How does a binder grip a helical surface that mixes oily side chains with charged and polar ones? It has to cover the hydrophobic patches without burying a charge that lacks a partner. That is the problem posed here to a nanobody (VHH) by a sigma factor from Actinomycetes, whose sequence may represent just one domain. Nothing in this document comes from a binding experiment: every structure and every effect is a prediction.

Target sequence: MADRAIFQDFVVARSDRLLRFAYLLTHDWATAEDLLQESLAKAWFAWPGIDEPEAYVRRVLITTYTGVPVANSENPTDIALNCGY

Starting nanobody: QVQLVESGGGLVQPGGSLRLSCAASGFSISIYAMGWFRQDPGKEREFVAALNALLDITAYADSVKGRFTISRDNAKNTLYLQMNNPKPEDTAVYYCARYRFLAITPDPGYVSYWGQGTQVTVSS

The predicted pose of the binder on its target:
């Protein structure tokens, strides 16, 4: 029942695809892993408000990698935490 | 660079206790899934315990449940395995592991970084 279990199920089900997407952005698997971990942490903190988790994480991957906020973000925490590494 | 350095291994008597440490550098353990695996020479690495630090979720192999406890100290960036009531079959090299993404699993194929290992020997 806990949100933690639902989030972990999502991560298990989708992380291979999300990691491959992160690799397309970074062209480096180690960097892609770190980018994905950061993006999943942001998604966890925003979890109660997320309708489409995979699409949300893909947007966060892009904005975190580029440092450019996505106009459709509804989560002020995502906007405040968005920084380029 | 990511590094995992295990310590605290050694000889322990059955019924005693031992605490393994894994000092991490190059990343913060506070948001990663990490675990402990063990291995006898010539065999595959066997899952022992894992912790998803962000979600505060833990998992244990059935063979160690109730005896071993995984924990962390974020300030020291260190993962621990407390081994209580060890048995001779717990004798192995113990490896600290960081998973490829934010989920824990008994499959070592999802581990992206391994430590060097620390030997634990439980006398009969």
């Amino acid at each position: 029942m806990a949100d933690r279990a639902i989030f972990q199920d999502f991560v298990v089900a989708r992380s291979d695809r999300l990691l491959r997407f992160a690799y397309l952005l970074t062209h480096d698997w180690a960097t892609a892993e770190d980018l994905l971990q950061e993006s999943l942490a942001k998604a966890w903190f925003a979890w109660p408000g997320i309708d489409e988790p995979e699409a949300y994480v893909r947007r966060v991957l892009i904005t975190t990698y580029t440092g450019v906020p996505v106009a459709n973000s509804e989560n002020p925490t995502d906007i405040a935490l968005n920084c380029g590494y | 660079q990511v590094q995992l350095v295990e310590s605290g291994g050694g000889l322990v008597q059955p019924g005693g206790s031992l605490r393994l440490s894994c000092a991490a550098s190059g990343f913060s353990i506070s948001i990663y899934a990490m675990g402990w695996f063990r291995q006898d020479p010539g065999k595959e690495r066997e899952f022992v315990a894992a912790l998803n630090a962000l979600l505060d979720i833990t998992a244990y192999a059935d063979s160690v449940k109730g005896r071993f406890t995984i924990s962390r100290d974020n300030a020291k960036n260190t993962l621990y395995l407390q081994m209580n009531n060890p048995k001779p079959e717990d004798t192995a090299v113990y490896y600290c592991a960081r998973y490829r993404f934010l989920a824990i699993t008994p499959d070592p194929g999802y581990v992206s970084y391994w430590g060097q290992g620390t030997q634990v020997t439980v006398s009969s």

Residues are numbered sequentially along each chain, without an antibody numbering scheme. At the start, the nanobody's CDR1 meets the target's D34 and Q37. CDR2 covers the target's R4, F7, Q8, A41, W44 and F45, while CDR3 reaches from S15 and D16 to E33, D34 and L40. All edits are on the nanobody, and each design is compared with the incumbent, the best design so far.

Q: What happens with I57->T in CDR2, plus R98->Q and L102->Q in CDR3?

A: The design is predicted to bind far more weakly. In the incumbent, I57 rests on the target's R4 and Q8, R98 forms salt bridges with E33 and D34, and L102 lies against L40. Glutamine supplies neither arginine's charge nor leucine's oily surface. Either loss could matter, but the model finds no reliable placement to inspect.

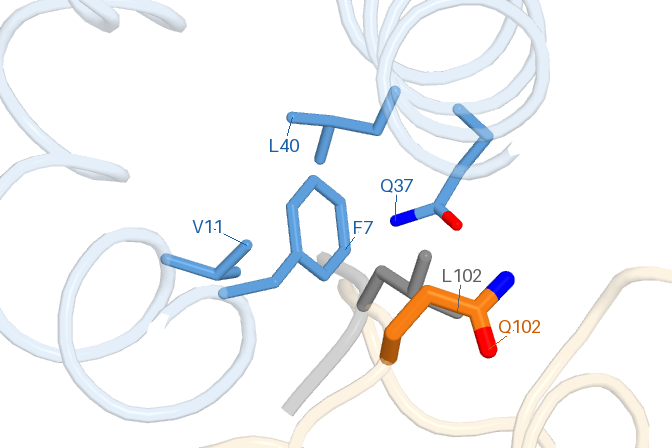
L102->Q near the target's F7, V11, Q37 and L40, with the old side chain gray, the new one orange and target residues blue. Here and below, any dashes link polar atoms that lie close in one sampled model; the description keeps to bonds found in a majority of the models.

Q: How about Y99->F, L102->R and S112->L, all in CDR3?

A: These edits are predicted to diminish binding sharply. Y99 only grazes the target's Q37, but arginine puts a charge where L102 meets the hydrophobic L40, and leucine cannot make S112's hydrogen bond to E33. With the docking uncertain, these remain suspects only.

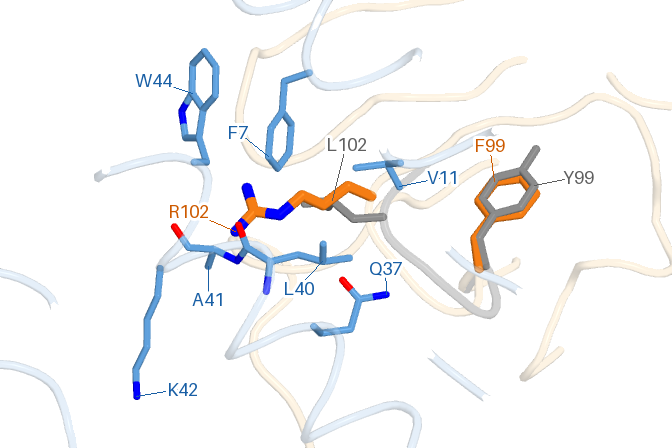
L102->R and Y99->F, overlaid on the incumbent's pose, near the target's F7, Q37, L40 and W44.

Q: What do M34->L in CDR1 and N52->D in CDR2 do?

A: The pair is predicted to boost binding, and this design becomes the incumbent. Position 34 has no lasting target contact before or after, and D52 gives up N52's faint touch on the target's Q8. Elsewhere, the nanobody's I31 settles against Q37 and A41, while L102 leaves L40. The edited residues' own contacts do not explain the gain; they may adjust how the loops sit.

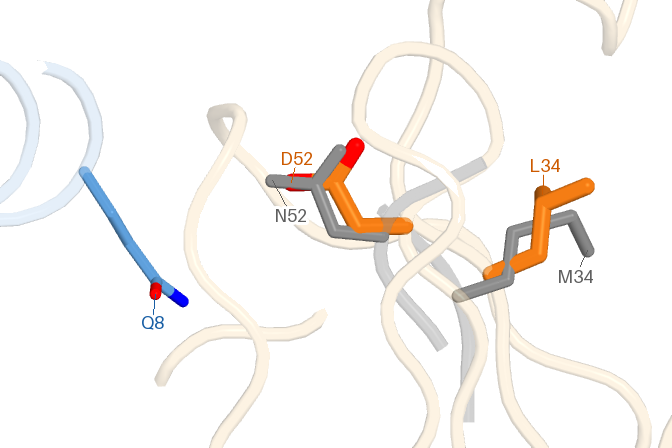
N52->D and M34->L, with the target's Q8.

Q: What follows from Y99->N, F101->Y and Y113->W in CDR3?

A: Much weaker binding is predicted, with no dependable pose. Y99 and Y113 merely brush the target around E33, whereas F101 lies against S15 and D16. An added hydroxyl there might be hard to accommodate, or the other edits might disturb the loop's shape.

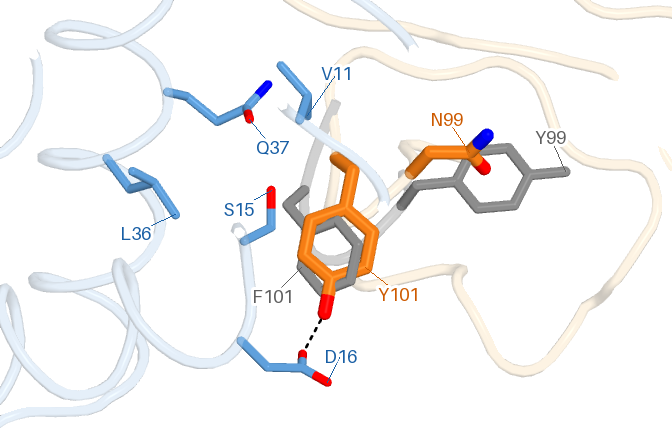
F101->Y and Y99->N near the target's S15, D16, L36 and Q37.

Q: And L55->S in CDR2 with R98->T in CDR3?

A: This design is predicted to bind far more weakly. L55 nestles among the target's R4, F7, Q8 and W44, its backbone hydrogen-bonding to R4. Serine is small and polar for that aromatic patch, and threonine cannot replace R98's salt bridges to E33 and D34. Both are plausible causes, though no trustworthy complex emerges.

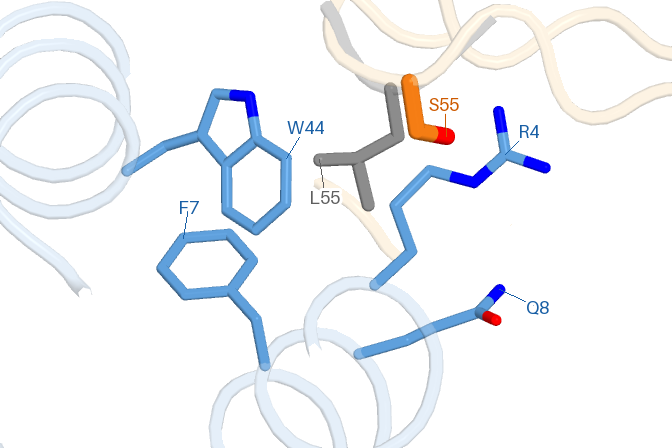
L55->S, overlaid on the incumbent's pose, beside the target's R4, F7, Q8 and W44.

Q: What comes of I31->V in CDR1 and S112->V in CDR3?

A: They are predicted to diminish binding greatly, leaving the nanobody's placement unresolved. I31 leans on the target's Q37, E38 and A41, and valine offers one carbon less to do so. At 112, valine removes the hydroxyl that bonds to E33, probably leaving that acid less well satisfied.

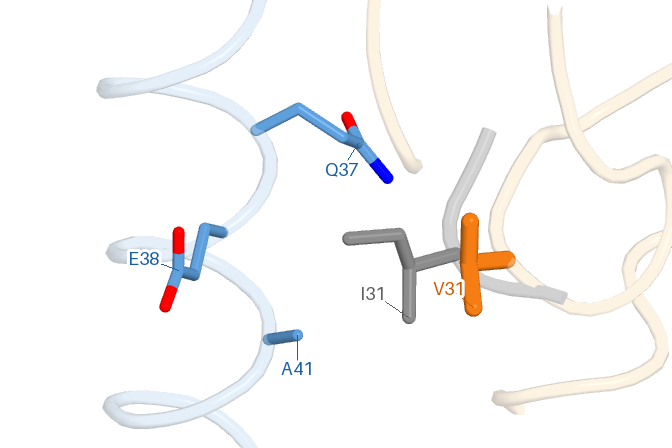
I31->V beside the target's Q37, E38 and A41.

Q: How do I31->H in CDR1 and F101->Y in CDR3 fare?

A: The nanobody is predicted to bind much more weakly. Histidine puts a polar ring where I31 fits against the target's helix at Q37, E38 and A41, and tyrosine again alters the ring beside S15 and D16. The model cannot settle on a pose, and the two effects cannot be separated.

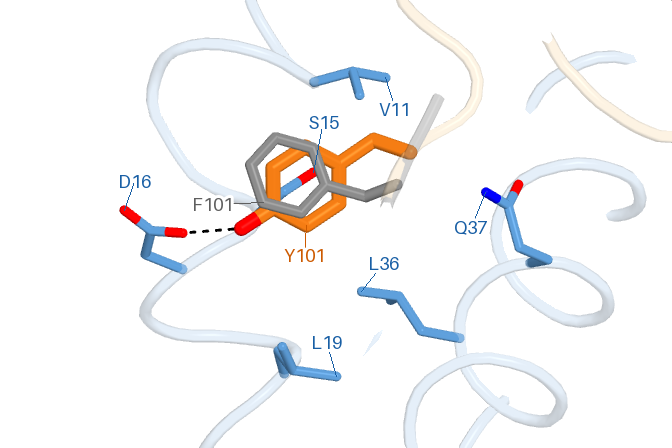
F101->Y near the target's S15, D16, L19 and L36.

Q: What about Y32->R in CDR1 with F101->G in CDR3?

A: A steep drop in binding is predicted. Y32 hydrogen-bonds to the target's D34 and rests on Q37. Arginine could in principle pair with D34, but its flexible chain is a different shape from the ring. Glycine, meanwhile, removes F101's cover over S15 and D16. No convincing complex forms to show which matters.

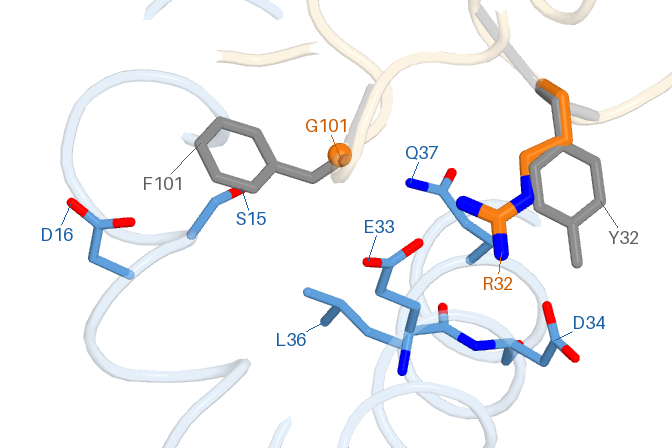
Y32->R and F101->G, overlaid on the incumbent's pose, near the target's S15, D16, D34 and Q37.

Q: What is the effect of Y32->F in CDR1, with L54->Y and D56->Y in CDR2?

A: The edits are predicted to diminish binding severely, and the pose is again uncertain. Phenylalanine lacks Y32's hydroxyl for the target's D34. L54 fits against A41, W44 and F45, where tyrosine may be too bulky. D56 hardly reaches R4, so its contacts say little.

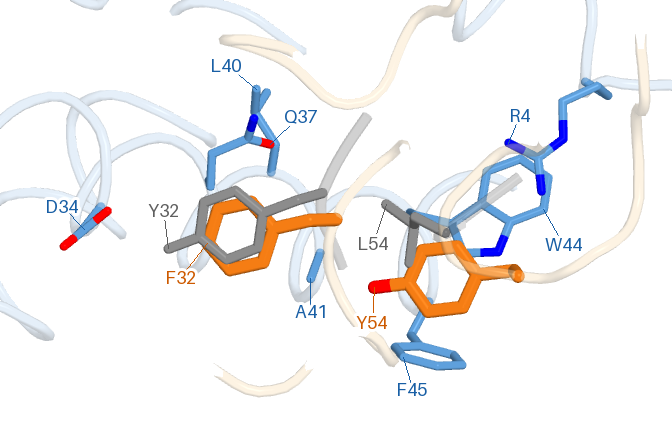
L54->Y and Y32->F near the target's D34, Q37, A41, W44 and F45.

Q: What happens with I57->T in CDR2, plus A103->Y and Y110->K in CDR3?

A: This design is predicted to bind far more tightly and takes over as incumbent. A103 only skims the target's V12, whereas Y103 spreads its ring over V11 and V12, and the nanobody's F101 gains contact with L19. T57 keeps isoleucine's contact with R4, and neither residue at 110 touches the target consistently. Covering the valines is an appealing explanation, although no edit is tested alone.

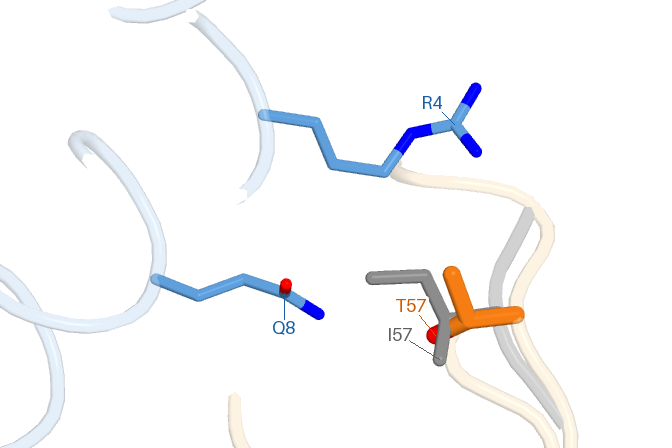
I57->T beside the target's R4 and Q8.

Q: How about L55->Y in CDR2, with R98->K and Y113->F in CDR3?

A: Binding is predicted to be far weaker, with no credible docking. Tyrosine may crowd L55's niche by the target's F7 and W44. Lysine keeps R98's charge but lacks the broad guanidinium group suited to spanning E33 and D34. Y113 is only marginally in contact, at A30 and E33.

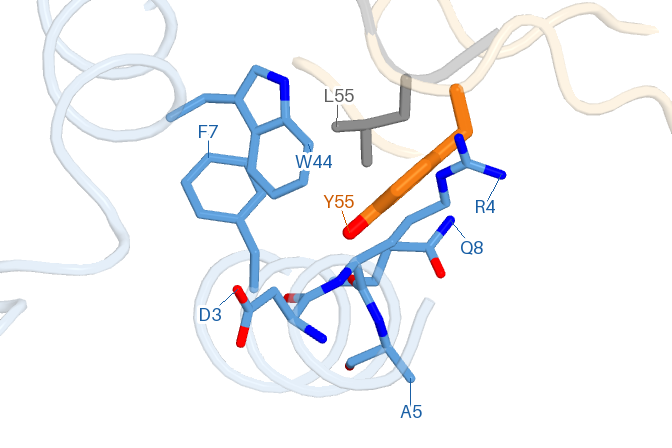
L55->Y, overlaid on the incumbent's pose, among the target's R4, F7, Q8 and W44.

Q: What do D52->N and T57->I in CDR2, with Y103->A in CDR3, do?

A: These returns to starting residues are predicted to diminish binding. A103 loses the ring's coverage of the target's V11 and V12. I57 still meets R4, N52 brushes Q8, and the nanobody's I31 gains a backbone hydrogen bond to Q37. The result fits a useful role for Y103 without proving it.

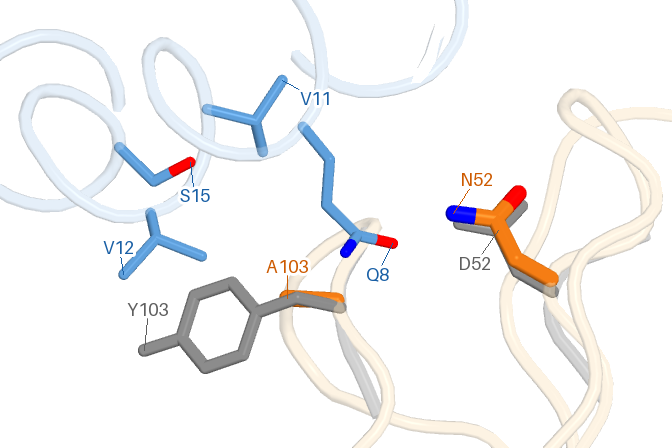
Y103->A and D52->N near the target's Q8, V11, V12 and S15.

Q: And L55->F in CDR2, with F101->Y and Y103->L in CDR3?

A: The design is predicted to bind much more weakly. Yet F55 retains all of leucine's partners, and L103 covers the target's V11 and V12 and adds Q8. Y101 trades packing on D16 and L19 for a hydrogen bond to D16, while the nanobody's L102 picks up Q37. These contacts do not readily explain so large a loss.

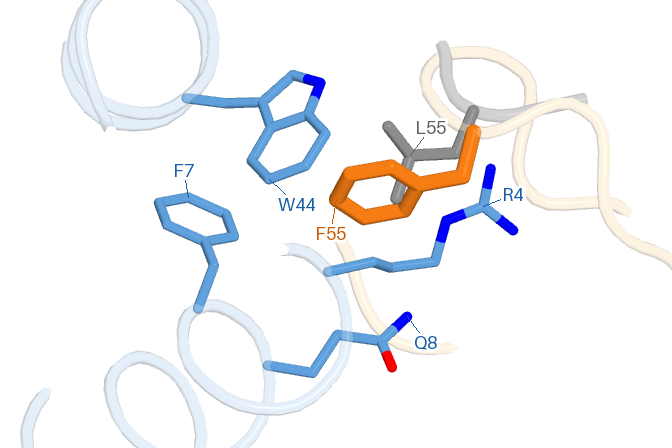
L55->F, with the incumbent overlaid on the new pose, beside the target's R4, F7, Q8 and W44.

Q: What follows from L34->V in CDR1, D52->N in CDR2 and K110->Y in CDR3?

A: The combination is predicted to diminish binding strongly. None of these positions holds a stable target contact before or after. However, the nanobody's I31 stops packing against the target's Q37 and A41, gaining a backbone bond to Q37 instead, and L102 meets F7 and Q37. The effect seems indirect, perhaps through loop positioning or overall charge.

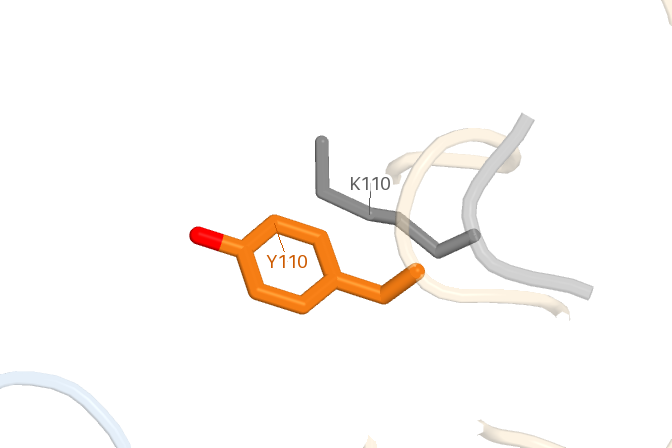
K110->Y, with no target residue near enough to be drawn.

Q: How do L54->I in CDR2, and Y99->F and Y103->R in CDR3, fare?

A: Far weaker binding is predicted. I54 keeps the target's W44 but loses A41 and F45, suggesting that leucine's branching fits better. R103 scarcely reaches V12 and abandons V11, and F99 loses a faint contact with E33. The nanobody's R100 takes over R98's salt bridge to E33, T57 leaves R4, and I31 swaps packing on Q37 for a backbone bond. The loss of hydrophobic coverage is a likely contributor.

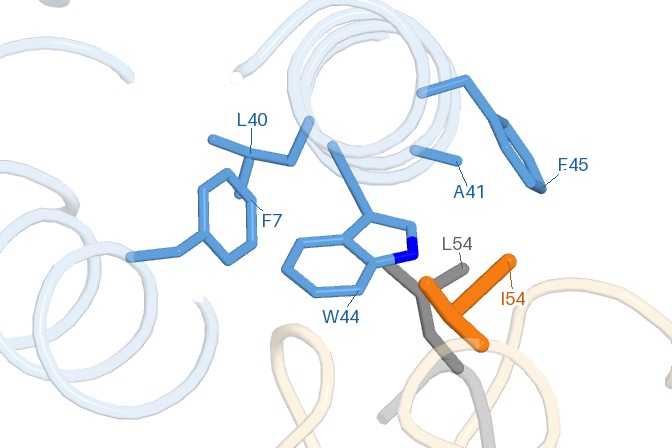
L54->I near the target's L40, A41, W44 and F45.

Q: What comes of Y99->L, F101->G and L102->G in CDR3?

A: The design is predicted to bind more tightly and becomes the incumbent. F101 gives up its packing on the target's S15, D16, L19 and L36, and L102 its contact with L40, which the incumbent had regained. In exchange, G101 makes a backbone hydrogen bond to S15, and G102 one to Q37. L99 loses tyrosine's light touch on E33. The nanobody's Y103 extends onto S15 and hydrogen-bonds to D16, and I31 adds a backbone bond to Q37. Glycines probably let the loop approach more closely. G101 fared badly earlier alongside R32 and without Y103, so its context appears to matter.

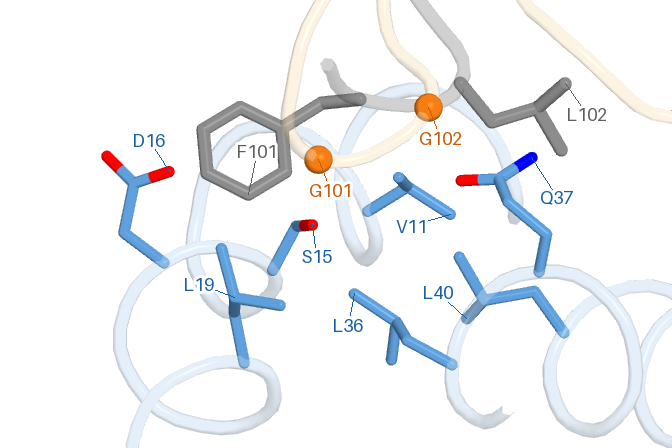
F101->G and L102->G near the target's S15, D16, L36, Q37 and L40.

This design is the best overall, with a confidently modelled interface and much tighter predicted binding than the start. It carries M34->L, N52->D, I57->T, Y99->L, F101->G, L102->G, A103->Y and Y110->K.

Final nanobody: QVQLVESGGGLVQPGGSLRLSCAASGFSISIYALGWFRQDPGKEREFVAALDALLDTTAYADSVKGRFTISRDNAKNTLYLQMNNPKPEDTAVYYCARLRGGYITPDPGKVSYWGQGTQVTVSS

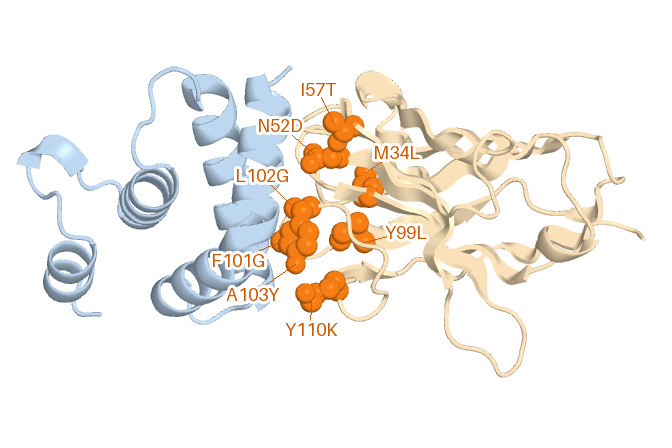
The final complex, with the target pale blue, the nanobody pale orange and side chains that differ from the start as orange spheres.

What does this target want from a binder? Since the edits came in groups, the preferences at single positions are inferences. The predictions favor leucines at nanobody positions 54 and 55 for the target's F7, W44 and F45, with I31 against Q37 and A41. For the acidic E33 and D34, they favor the arginine at 98 and the hydroxyls of Y32 and S112, with R100 lying across L19 and E33. On the target's V11, V12, S15 and D16, they favor tyrosine at 103, which offers both a ring and a hydrogen bond. Beside it, glycines at 101 and 102 allow backbone bonding, and K110 forms a salt bridge with D16 in the final model. L34 and D52 are worth keeping despite having no direct grip.

The predictions argue against resizing or reshaping the side chains at 31, 54 and 55, replacing R98 even with lysine, removing the hydroxyls at 32 and 112, and placing tyrosine at 101, glutamine or arginine at 102, or arginine at 103.